Nanobody variants against a quercetin dioxygenase-like cupin

The surface this nanobody covers is a stretch of β-strands and adjoining loops, mixing acidic side chains with prolines, histidines and aromatic residues. It belongs to a quercetin dioxygenase-like cupin family protein from Streptosporangiaceae. All the structures and binding effects described here come from computation, not measurement.

Target sequence: MRRSTLAEHGDGISLPGYRVESGGVSTLPPGQISHNRGPHTHPDPEIFLILSGTGRIHLDGEVSGFAAGDVLIVEAGEDHHLEAVTEVVTTWLHLEPAP

Starting nanobody: QWQLVESGGGLVQAGGSLRLSCTASGFTSRTRFIGWYRQTAGNEREWVAAIFRNGGTHYADSVKGRFTISRDNAKNTVYLQMNSLKPEDTAVYYCAAGVPNELNGKETDDYWGQGTPVTVSS

Modelled complex:
Amino acid sequence: MRRSTLAEHGDGISLPGYRVESGGVSTLPPGQISHNRGPHTHPDPEIFLILSGTGRIHLDGEVSGFAAGDVLIVEAGEDHHLEAVTEVVTTWLHLEPAP
Amino acid sequence: QWQLVESGGGLVQAGGSLRLSCTASGFTSRTRFIGWYRQTAGNEREWVAAIFRNGGTHYADSVKGRFTISRDNAKNTVYLQMNSLKPEDTAVYYCAAGVPNELNGKETDDYWGQGTPVTVSS
Repeated sequence: MRRSTLAEHGDGISLPGYRVESGGVSTLPPGQISHNRGPHTHPDPEIFLILSGTGRIHLDGEVSGFAAGDVLIVEAGEDHHLEAVTEVVTTWLHLEPAP
Repeated sequence: QWQLVESGGGLVQAGGSLRLSCTASGFTSRTRFIGWYRQTAGNEREWVAAIFRNGGTHYADSVKGRFTISRDNAKNTVYLQMNSLKPEDTAVYYCAAGVPNELNGKETDDYWGQGTPVTVSS
């Protein structure tokens, strides 16, 4: 996983070799776990822009906290899920290989 | 309603080759990728290879250089060419299609085929 903050990306956010294919914004209630049916992997990288709230990201068995302003880039094949501590509002952007 | 149908599995000796096919009726603009996962007994399905809507491809490290994914749009078919097969490639291979999903709703509407068994003997 690559990790940064929105404040560091005044000139934009990119992942070399990829472009955004689809995405949206989700609200996770306190205590909600995304992808709670076991390991979650996919071939596309995914970007989470944390707009509000705090929580934890579980990545390949490791746990780290996140808060508003954080940028989380999950790489292809990484097993991941989000756990909301407070109400969390985040984007989710699926990437695809760029030509 | 669209469906995924796998074929091409079988028994092969180590070092050999197989070509798996996945025929999908009704590809849609919602499909993010079509790909292959595999599963050994007692383990979870693992991602193997994918081809994206734009034609880009990705491979798991364990198969890079040995497996090639391709697509024939005229036949609505995705192929997995498996070369230099090893006994550890023995698994049931599943074709899957990924669709967009929301984090706060239902987790996934991904579609899966029935699976095609591949056995690589030493």

Residues are numbered sequentially along each chain, not by an antibody scheme. Every mutation is in the binder, whose three variable loops are CDR1, CDR2 and CDR3. Each design is made from, and compared with, the reference: the best design so far, initially the starting nanobody.

1. What does Phe33→Thr/Glu107→Leu do, given that Phe33 in CDR1 rests on target Pro43 and Glu107 in CDR3 lies against target His35? The pair is computed to be unfavorable. The design cannot be placed reliably on the target, so its new contacts are unknown. Losing an aromatic ring against proline is a plausible cost, but neither mutation is tested alone.

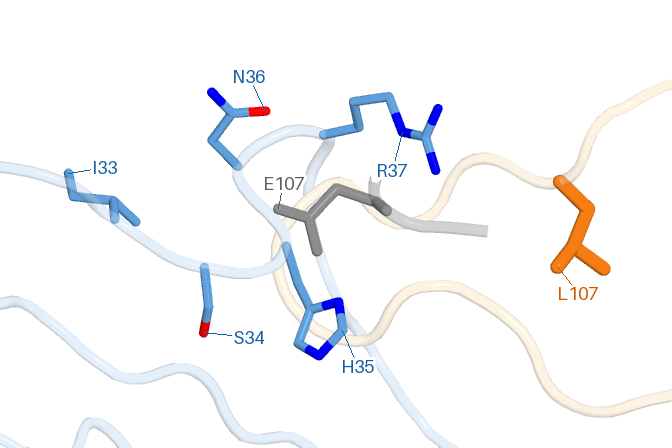
Glu107→Leu near target Ser34, His35 and Arg37, with the variant laid onto the earlier design's pose, the old side chain gray, the new one orange and target residues blue. Each close-up shows one of several predicted models, with close polar atoms joined by dashes; the text counts only contacts that most of the models share.

2. In CDR1, Arg32 forms a salt bridge with target Asp44, lies against target Glu21 and His94, and hydrogen-bonds to that histidine. In CDR2, Asn54 touches target Glu96 and hydrogen-bonds to the backbone of target Pro97. How does Arg32→Asp/Asn54→Thr fare? It is a far poorer predicted binder, with no dependable model of the complex. Reversing a positive charge beside two target carboxylates probably turns attraction into repulsion, though threonine may add to the loss.

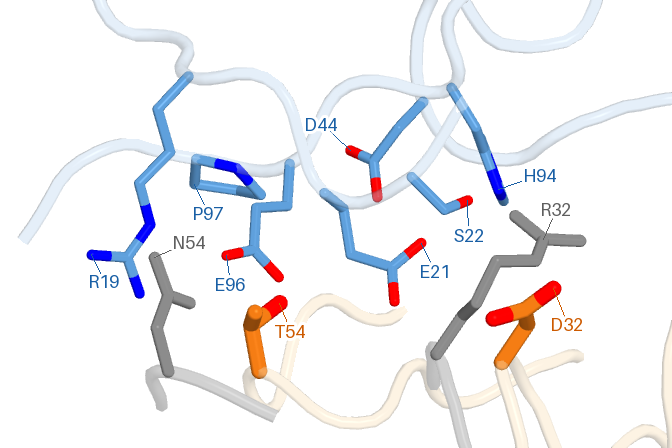
Arg32→Asp/Asn54→Thr with target Glu21, Asp44, His94, Glu96 and Pro97.

3. What comes of Asn104→Gln, which lengthens a CDR3 side chain hydrogen-bonded to the backbone of target Thr27? The mutation is predicted to be neutral and is not kept. The new glutamine only grazes target Gln32, which suggests that the original hydrogen bond contributes little.

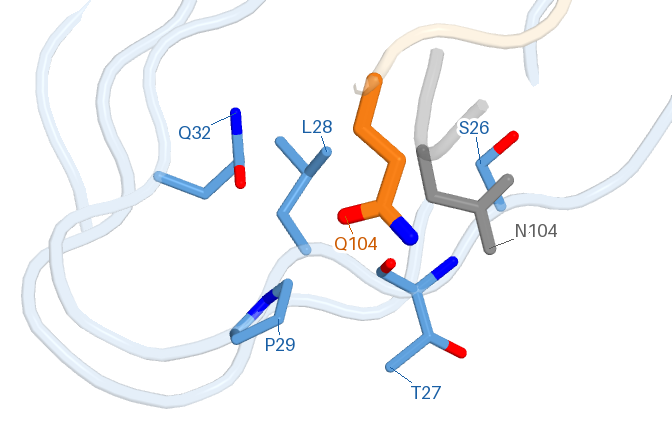
Asn104→Gln beside target Ser26, Thr27 and Gln32.

4. Gly56 in CDR2 makes only glancing contact with target Pro97. What happens with Gly56→Asp? It is predicted to be deleterious, and the binding geometry is uncertain. A carboxylate may be a poor neighbor for the nonpolar proline ring, especially on an already acidic surface.

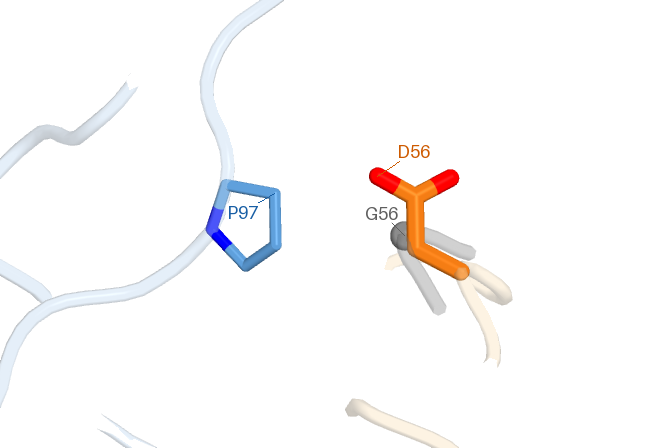
Gly56→Asp next to target Pro97.

5. What if Arg32→Tyr/Asn54→Trp puts aromatic rings in place of the arginine bridging to target Asp44 and the asparagine bonded to the backbone of target Pro97? The result is computed to be strongly unfavorable, and no trustworthy placement emerges. Lost charge pairing and added bulk could both matter, and their shares cannot be separated.

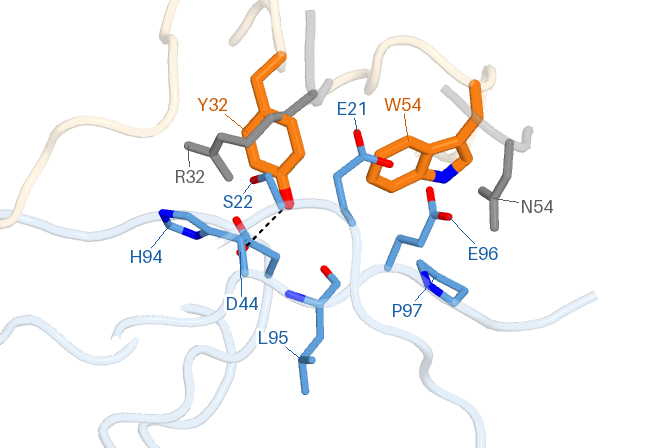
Arg32→Tyr/Asn54→Trp among target Glu21, Asp44, His94 and Pro97.

6. How does the charge reversal Glu107→Arg affect the CDR3 position lying against target His35? It is predicted to be neutral, so the reference stands. Arginine brushes target His35, Asn36 and Arg37. With either charge tolerated, this position seems to depend little on electrostatics.

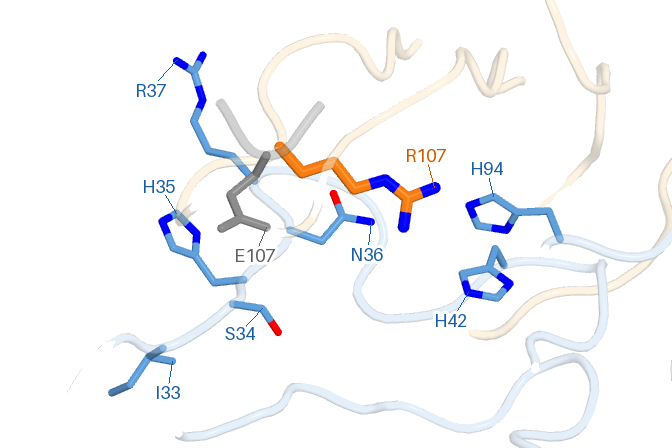
Glu107→Arg alongside target His35, Asn36 and Arg37.

7. What does Arg32→Gln do on its own, where arginine meets target Glu21, Asp44 and His94? This design is a poorer predicted binder, and its contacts cannot be assigned with confidence. Glutamine can still donate hydrogen bonds but is shorter and uncharged, so arginine's reach and positive charge are probably what suit this acidic patch.

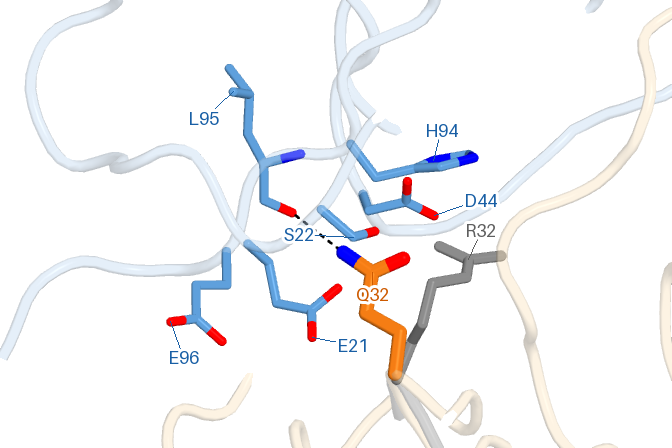
Arg32→Gln with target Glu21, Asp44 and His94.

8. Phe52 in CDR2 sits against target Pro43, Asp44, Glu96 and Pro97. What follows from Phe52→Val? The mutation is predicted to be strongly deleterious, leaving no well-defined complex. A small branched side chain presumably cannot span the two target segments that the phenyl ring touches at once.

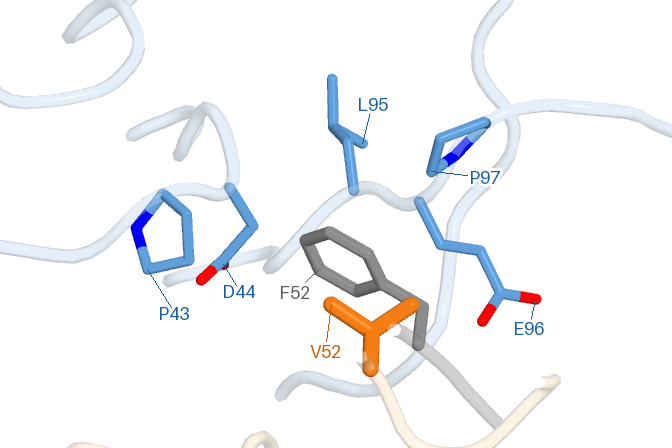
Phe52→Val amid target Pro43, Asp44, Glu96 and Pro97.

9. And what of Phe52→Thr, which puts a small polar residue in place of the same ring between target Pro43 and Pro97? It is computed to be unfavorable, though less severely than valine. Again the placement is unreliable. The missing ring is the likely shared cost, but no contacts are available to explain the difference in size.

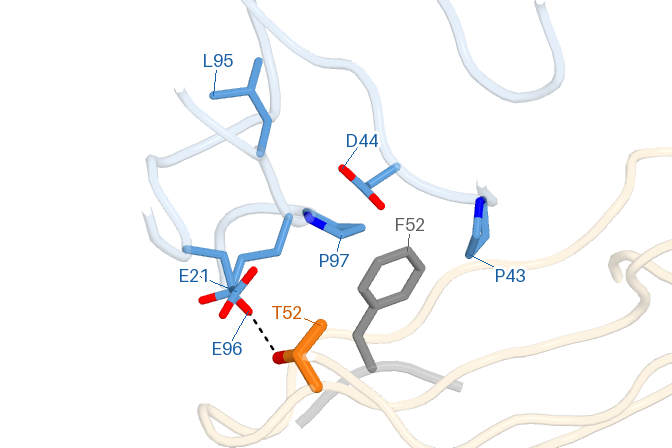
Phe52→Thr with target Glu21, Pro43, Asp44 and Pro97.

10. What is the effect of Phe33→Met/Arg53→Ser, when Phe33 covers target Pro43 and Arg53 in CDR2 forms a salt bridge with target Glu21? The design is a poorer predicted binder, with an unresolved orientation on the target. Methionine lacks a flat face for the proline and serine cannot form the salt bridge, so either could be responsible.

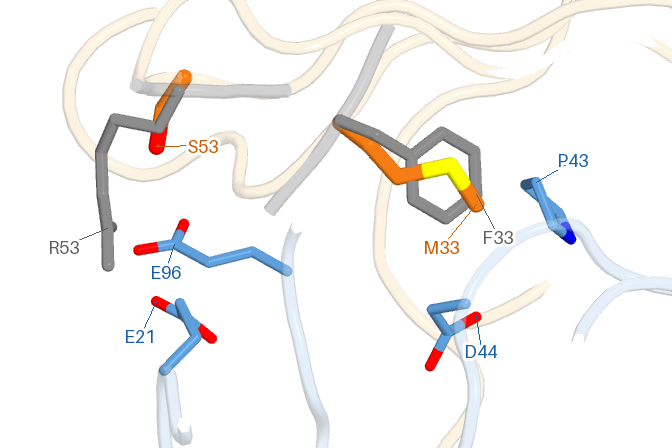
Phe33→Met/Arg53→Ser near target Glu21, Pro43 and Asp44.

11. In CDR2, Gly56 just reaches target Pro97, while His58 leans on target Tyr18 and hydrogen-bonds to both that residue and the backbone of target Pro43. How does Gly56→Ile/His58→Ser turn out? It is computed to be favorable and becomes the reference. Ile56 lies against target Pro97 and Pro99, whereas Ser58 has no persistent partner. Elsewhere, binder Pro100 gains contact with target Ser22 and Trp92, while binder Asn54 and Glu107 lose their packing against target Glu96 and His35, respectively. Nonpolar contact with the prolines plausibly outweighs the losses, although neither mutation can be credited separately.

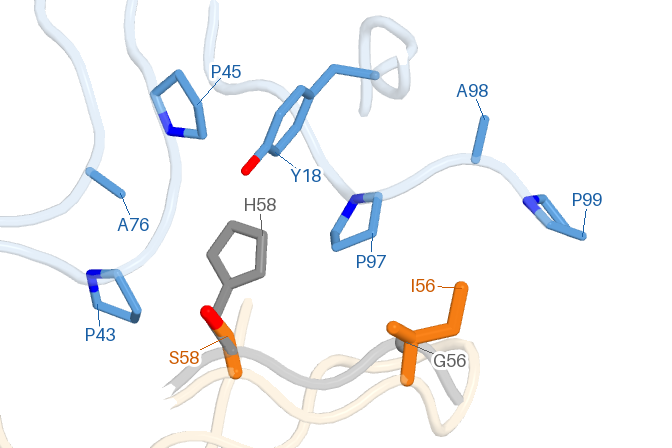
Gly56→Ile/His58→Ser with target Tyr18, Pro43, Pro97 and Pro99.

12. What happens when Asn54→Glu replaces the CDR2 amide that hydrogen-bonds to the backbone of target Pro97? The mutation is predicted to be deleterious. Glutamate forms a salt bridge with target Arg19 but also sits close to the negative charge of target Glu96. That repulsion and the lost hydrogen bond probably cost more than the new ion pair returns.

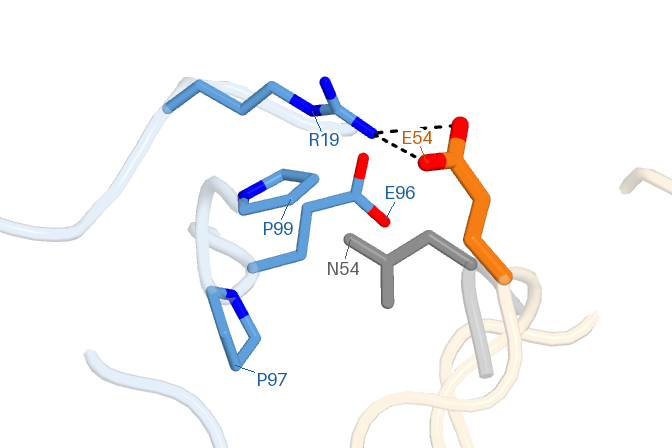
Asn54→Glu beside target Arg19, Glu96 and Pro97.

13. Pro100 in CDR3 rests against target Ser22 and Trp92. What does Pro100→Lys bring? It is computed to be unfavorable. Lysine still touches target Ser22 and makes a salt bridge with target Glu21, but the tryptophan contact goes, as does a hydrogen bond from the backbone of binder Leu103 to target Ser26. Proline's rigid ring may help hold the loop in a shape that fits these strands.

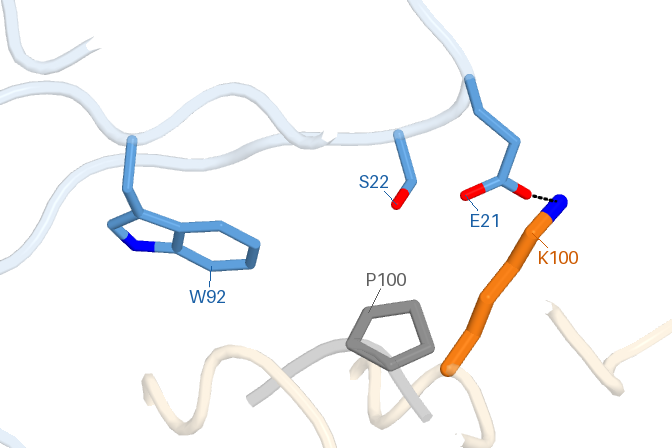
Pro100→Lys with target Glu21, Ser22 and Trp92.

14. Leu103 in CDR3 nestles among target Ser26, His35, Phe48 and Trp92, with its backbone hydrogen-bonded to that serine, and binder Asn54 bonds to the backbone of target Pro97. How does Asn54→Ser/Leu103→Asp compare with the reference? It is a much poorer predicted binder and yields no credible bound arrangement. Burying a carboxylate among aromatic rings is likely to be costly, and the shorter serine may also miss asparagine's hydrogen bond.

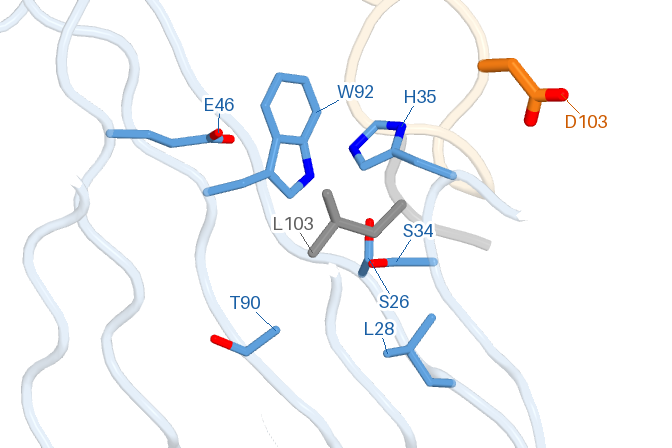
Leu103→Asp near target Ser26, His35, Glu46 and Trp92, with the variant laid onto the earlier design's pose.

15. What does Phe52→Tyr do by adding a hydroxyl to the ring set among target Pro43, Asp44, Glu96 and Pro97? It is computed to be highly unfavorable, and the complex cannot be modelled with confidence. The hydroxyl may lack room or a bonding partner. Together with valine and threonine, this suggests a site fitted closely to a plain phenyl ring.

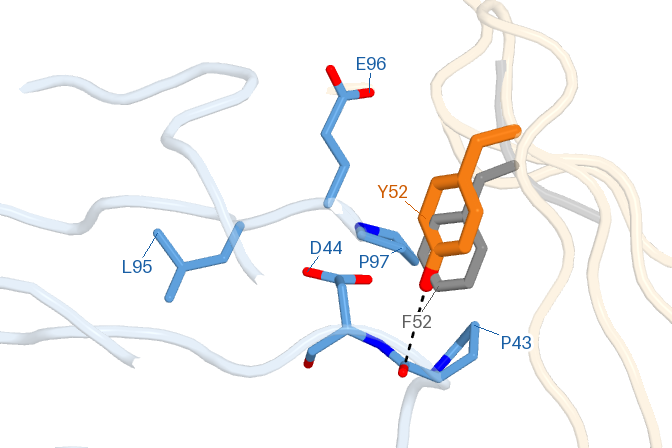
Phe52→Tyr among target Pro43, Asp44, Glu96 and Pro97.

16. Where does Asn54→Tyr lead, exchanging the amide bonded to the backbone of target Pro97 for a phenol? It is predicted to be strongly deleterious, with no reliable structure to inspect. As with glutamate, a longer side chain probably cannot reproduce asparagine's short-range hydrogen bond, and the ring may crowd the site.

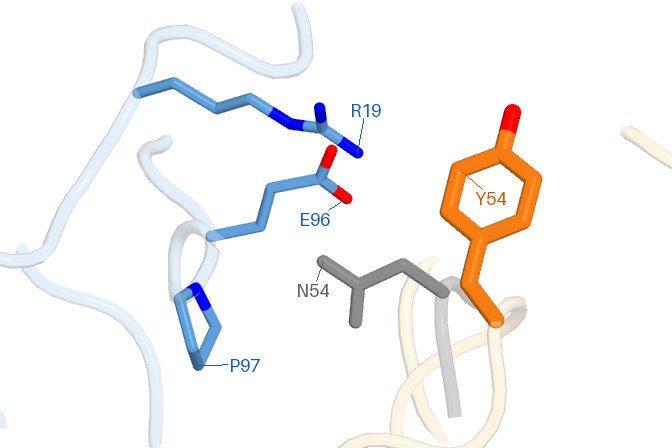
Asn54→Tyr next to target Arg19, Glu96 and Pro97.

17. Lys106 in CDR3 only skims target Arg37. What results from Lys106→Met? The mutation is predicted to be beneficial and is carried forward. The binder shifts on the target, and Met106 settles against target Phe48 and Trp92 while its backbone hydrogen-bonds to target His94. Binder Arg32 switches its salt bridge from target Asp44 to Glu21 and gains a hydrogen bond to target Ser22. Binder Phe33 trades target His42 for Asp44, and binder Pro100 leaves target Ser22. The likely gain is that an uncharged, flexible chain can enter an aromatic pocket where lysine's charge would be costly to bury.

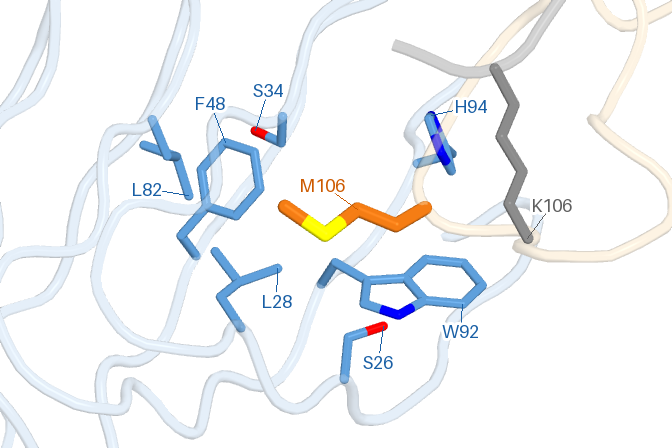
Lys106→Met with target Phe48, Trp92 and His94, the old binder laid onto the new pose.

18. How does Met106→Leu fare where methionine meets target Phe48 and Trp92 and its backbone bonds to target His94? The design is a far poorer predicted binder. Leucine touches both aromatic residues as well as target Ser26 and Leu28, but the backbone hydrogen bond is absent. Binder Arg32 returns to target Asp44, giving up its bonds to target Glu21 and Ser22, and binder Phe33 moves from target Asp44 back to His42. Hydrophobicity alone seems insufficient: a branched side chain may seat the loop differently.

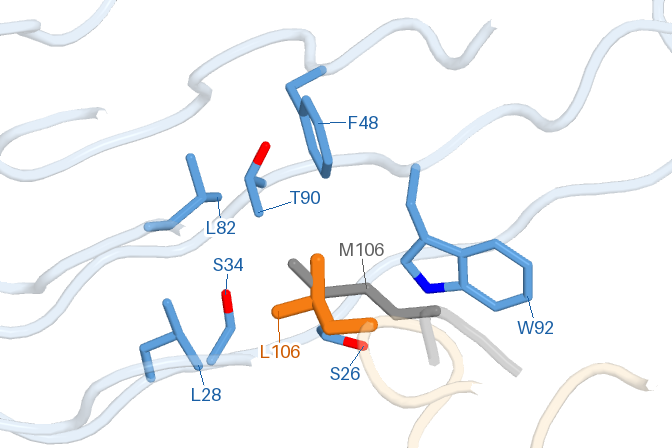
Met106→Leu amid target Ser26, Leu28, Phe48 and Trp92.

19. Gly98 in CDR3 has no lasting contact with the target. What does Gly98→Asn change? It is computed to be favorable and is kept. Asparagine only lightly touches target Arg37. Binder Arg32 gains packing against target Glu21 and regains its salt bridge with target Asp44, but loses hydrogen bonds to target Ser22 and His94. In the binder framework, Tyr37 loses a hydrogen bond to the backbone of target Thr41, and Glu44 comes near the like-charged target Asp60. These mixed changes do not clearly explain the gain, although replacing glycine may steady the loop.

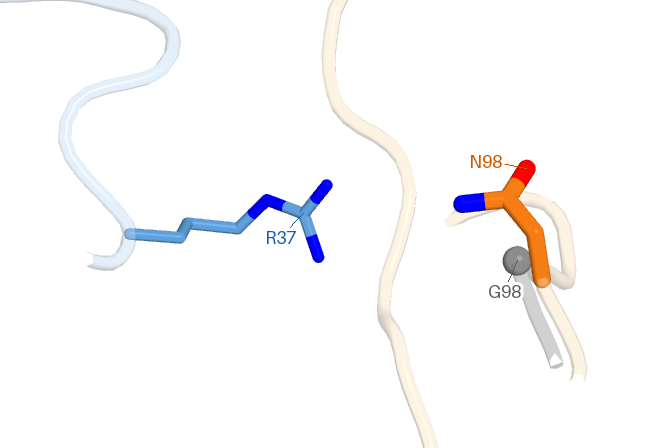
Gly98→Asn beside target Arg37.

The best design overall carries Gly56→Ile/His58→Ser/Gly98→Asn/Lys106→Met. It is a far better predicted binder than the starting nanobody, and its interface is modelled with confidence.

Final nanobody: QWQLVESGGGLVQAGGSLRLSCTASGFTSRTRFIGWYRQTAGNEREWVAAIFRNGITSYADSVKGRFTISRDNAKNTVYLQMNSLKPEDTAVYYCAANVPNELNGMETDDYWGQGTPVTVSS

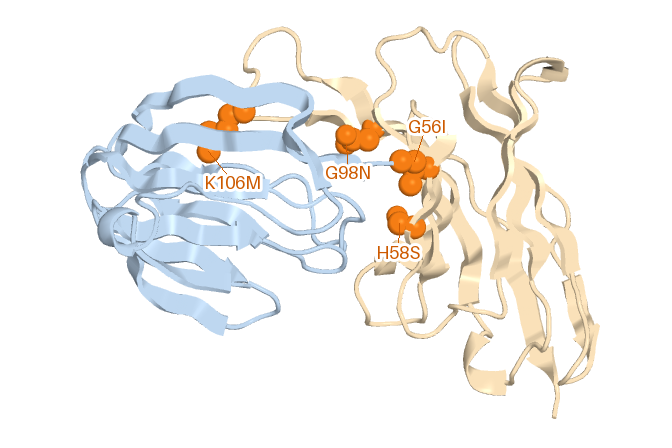
The whole final complex, with the target pale blue, the binder pale orange and side chains that differ from the start as orange spheres.

What, then, does this target want from a binder? In CDR1, the predictions favor a long, positive side chain, Arg32, pairing with target Glu21 and Asp44. In CDR2, they favor the plain aromatic ring of Phe52 between target Pro43 and Pro97, the short amide of Asn54 at the backbone of target Pro97, and nonpolar Ile56, tested only with Ser58, along target Pro97 to Pro99. In CDR3, they favor Asn98 and the unbranched, hydrophobic Met106, which lies among target Leu28, His35, Phe48 and Trp92 and bonds through its backbone to target His35 and His94. Binder Phe33, changed only in pairs, covers target Pro43 and Asp44. The untested framework residues Tyr37, Arg45, Trp47 and Trp112 line the target loop from His40 to Pro43, and binder Asp110 pairs with target Arg37.

The predictions disfavor removing the charge at binder position 32, shrinking or hydroxylating the ring at 52, longer side chains at 54, lysine at 100 and leucine at 106. Aspartate is also disfavored at 56, and possibly at 103, while positions 104 and 107 tolerate the single mutations tried in the starting nanobody. A new salt bridge does not by itself improve predicted binding here when it displaces a side chain that already fits.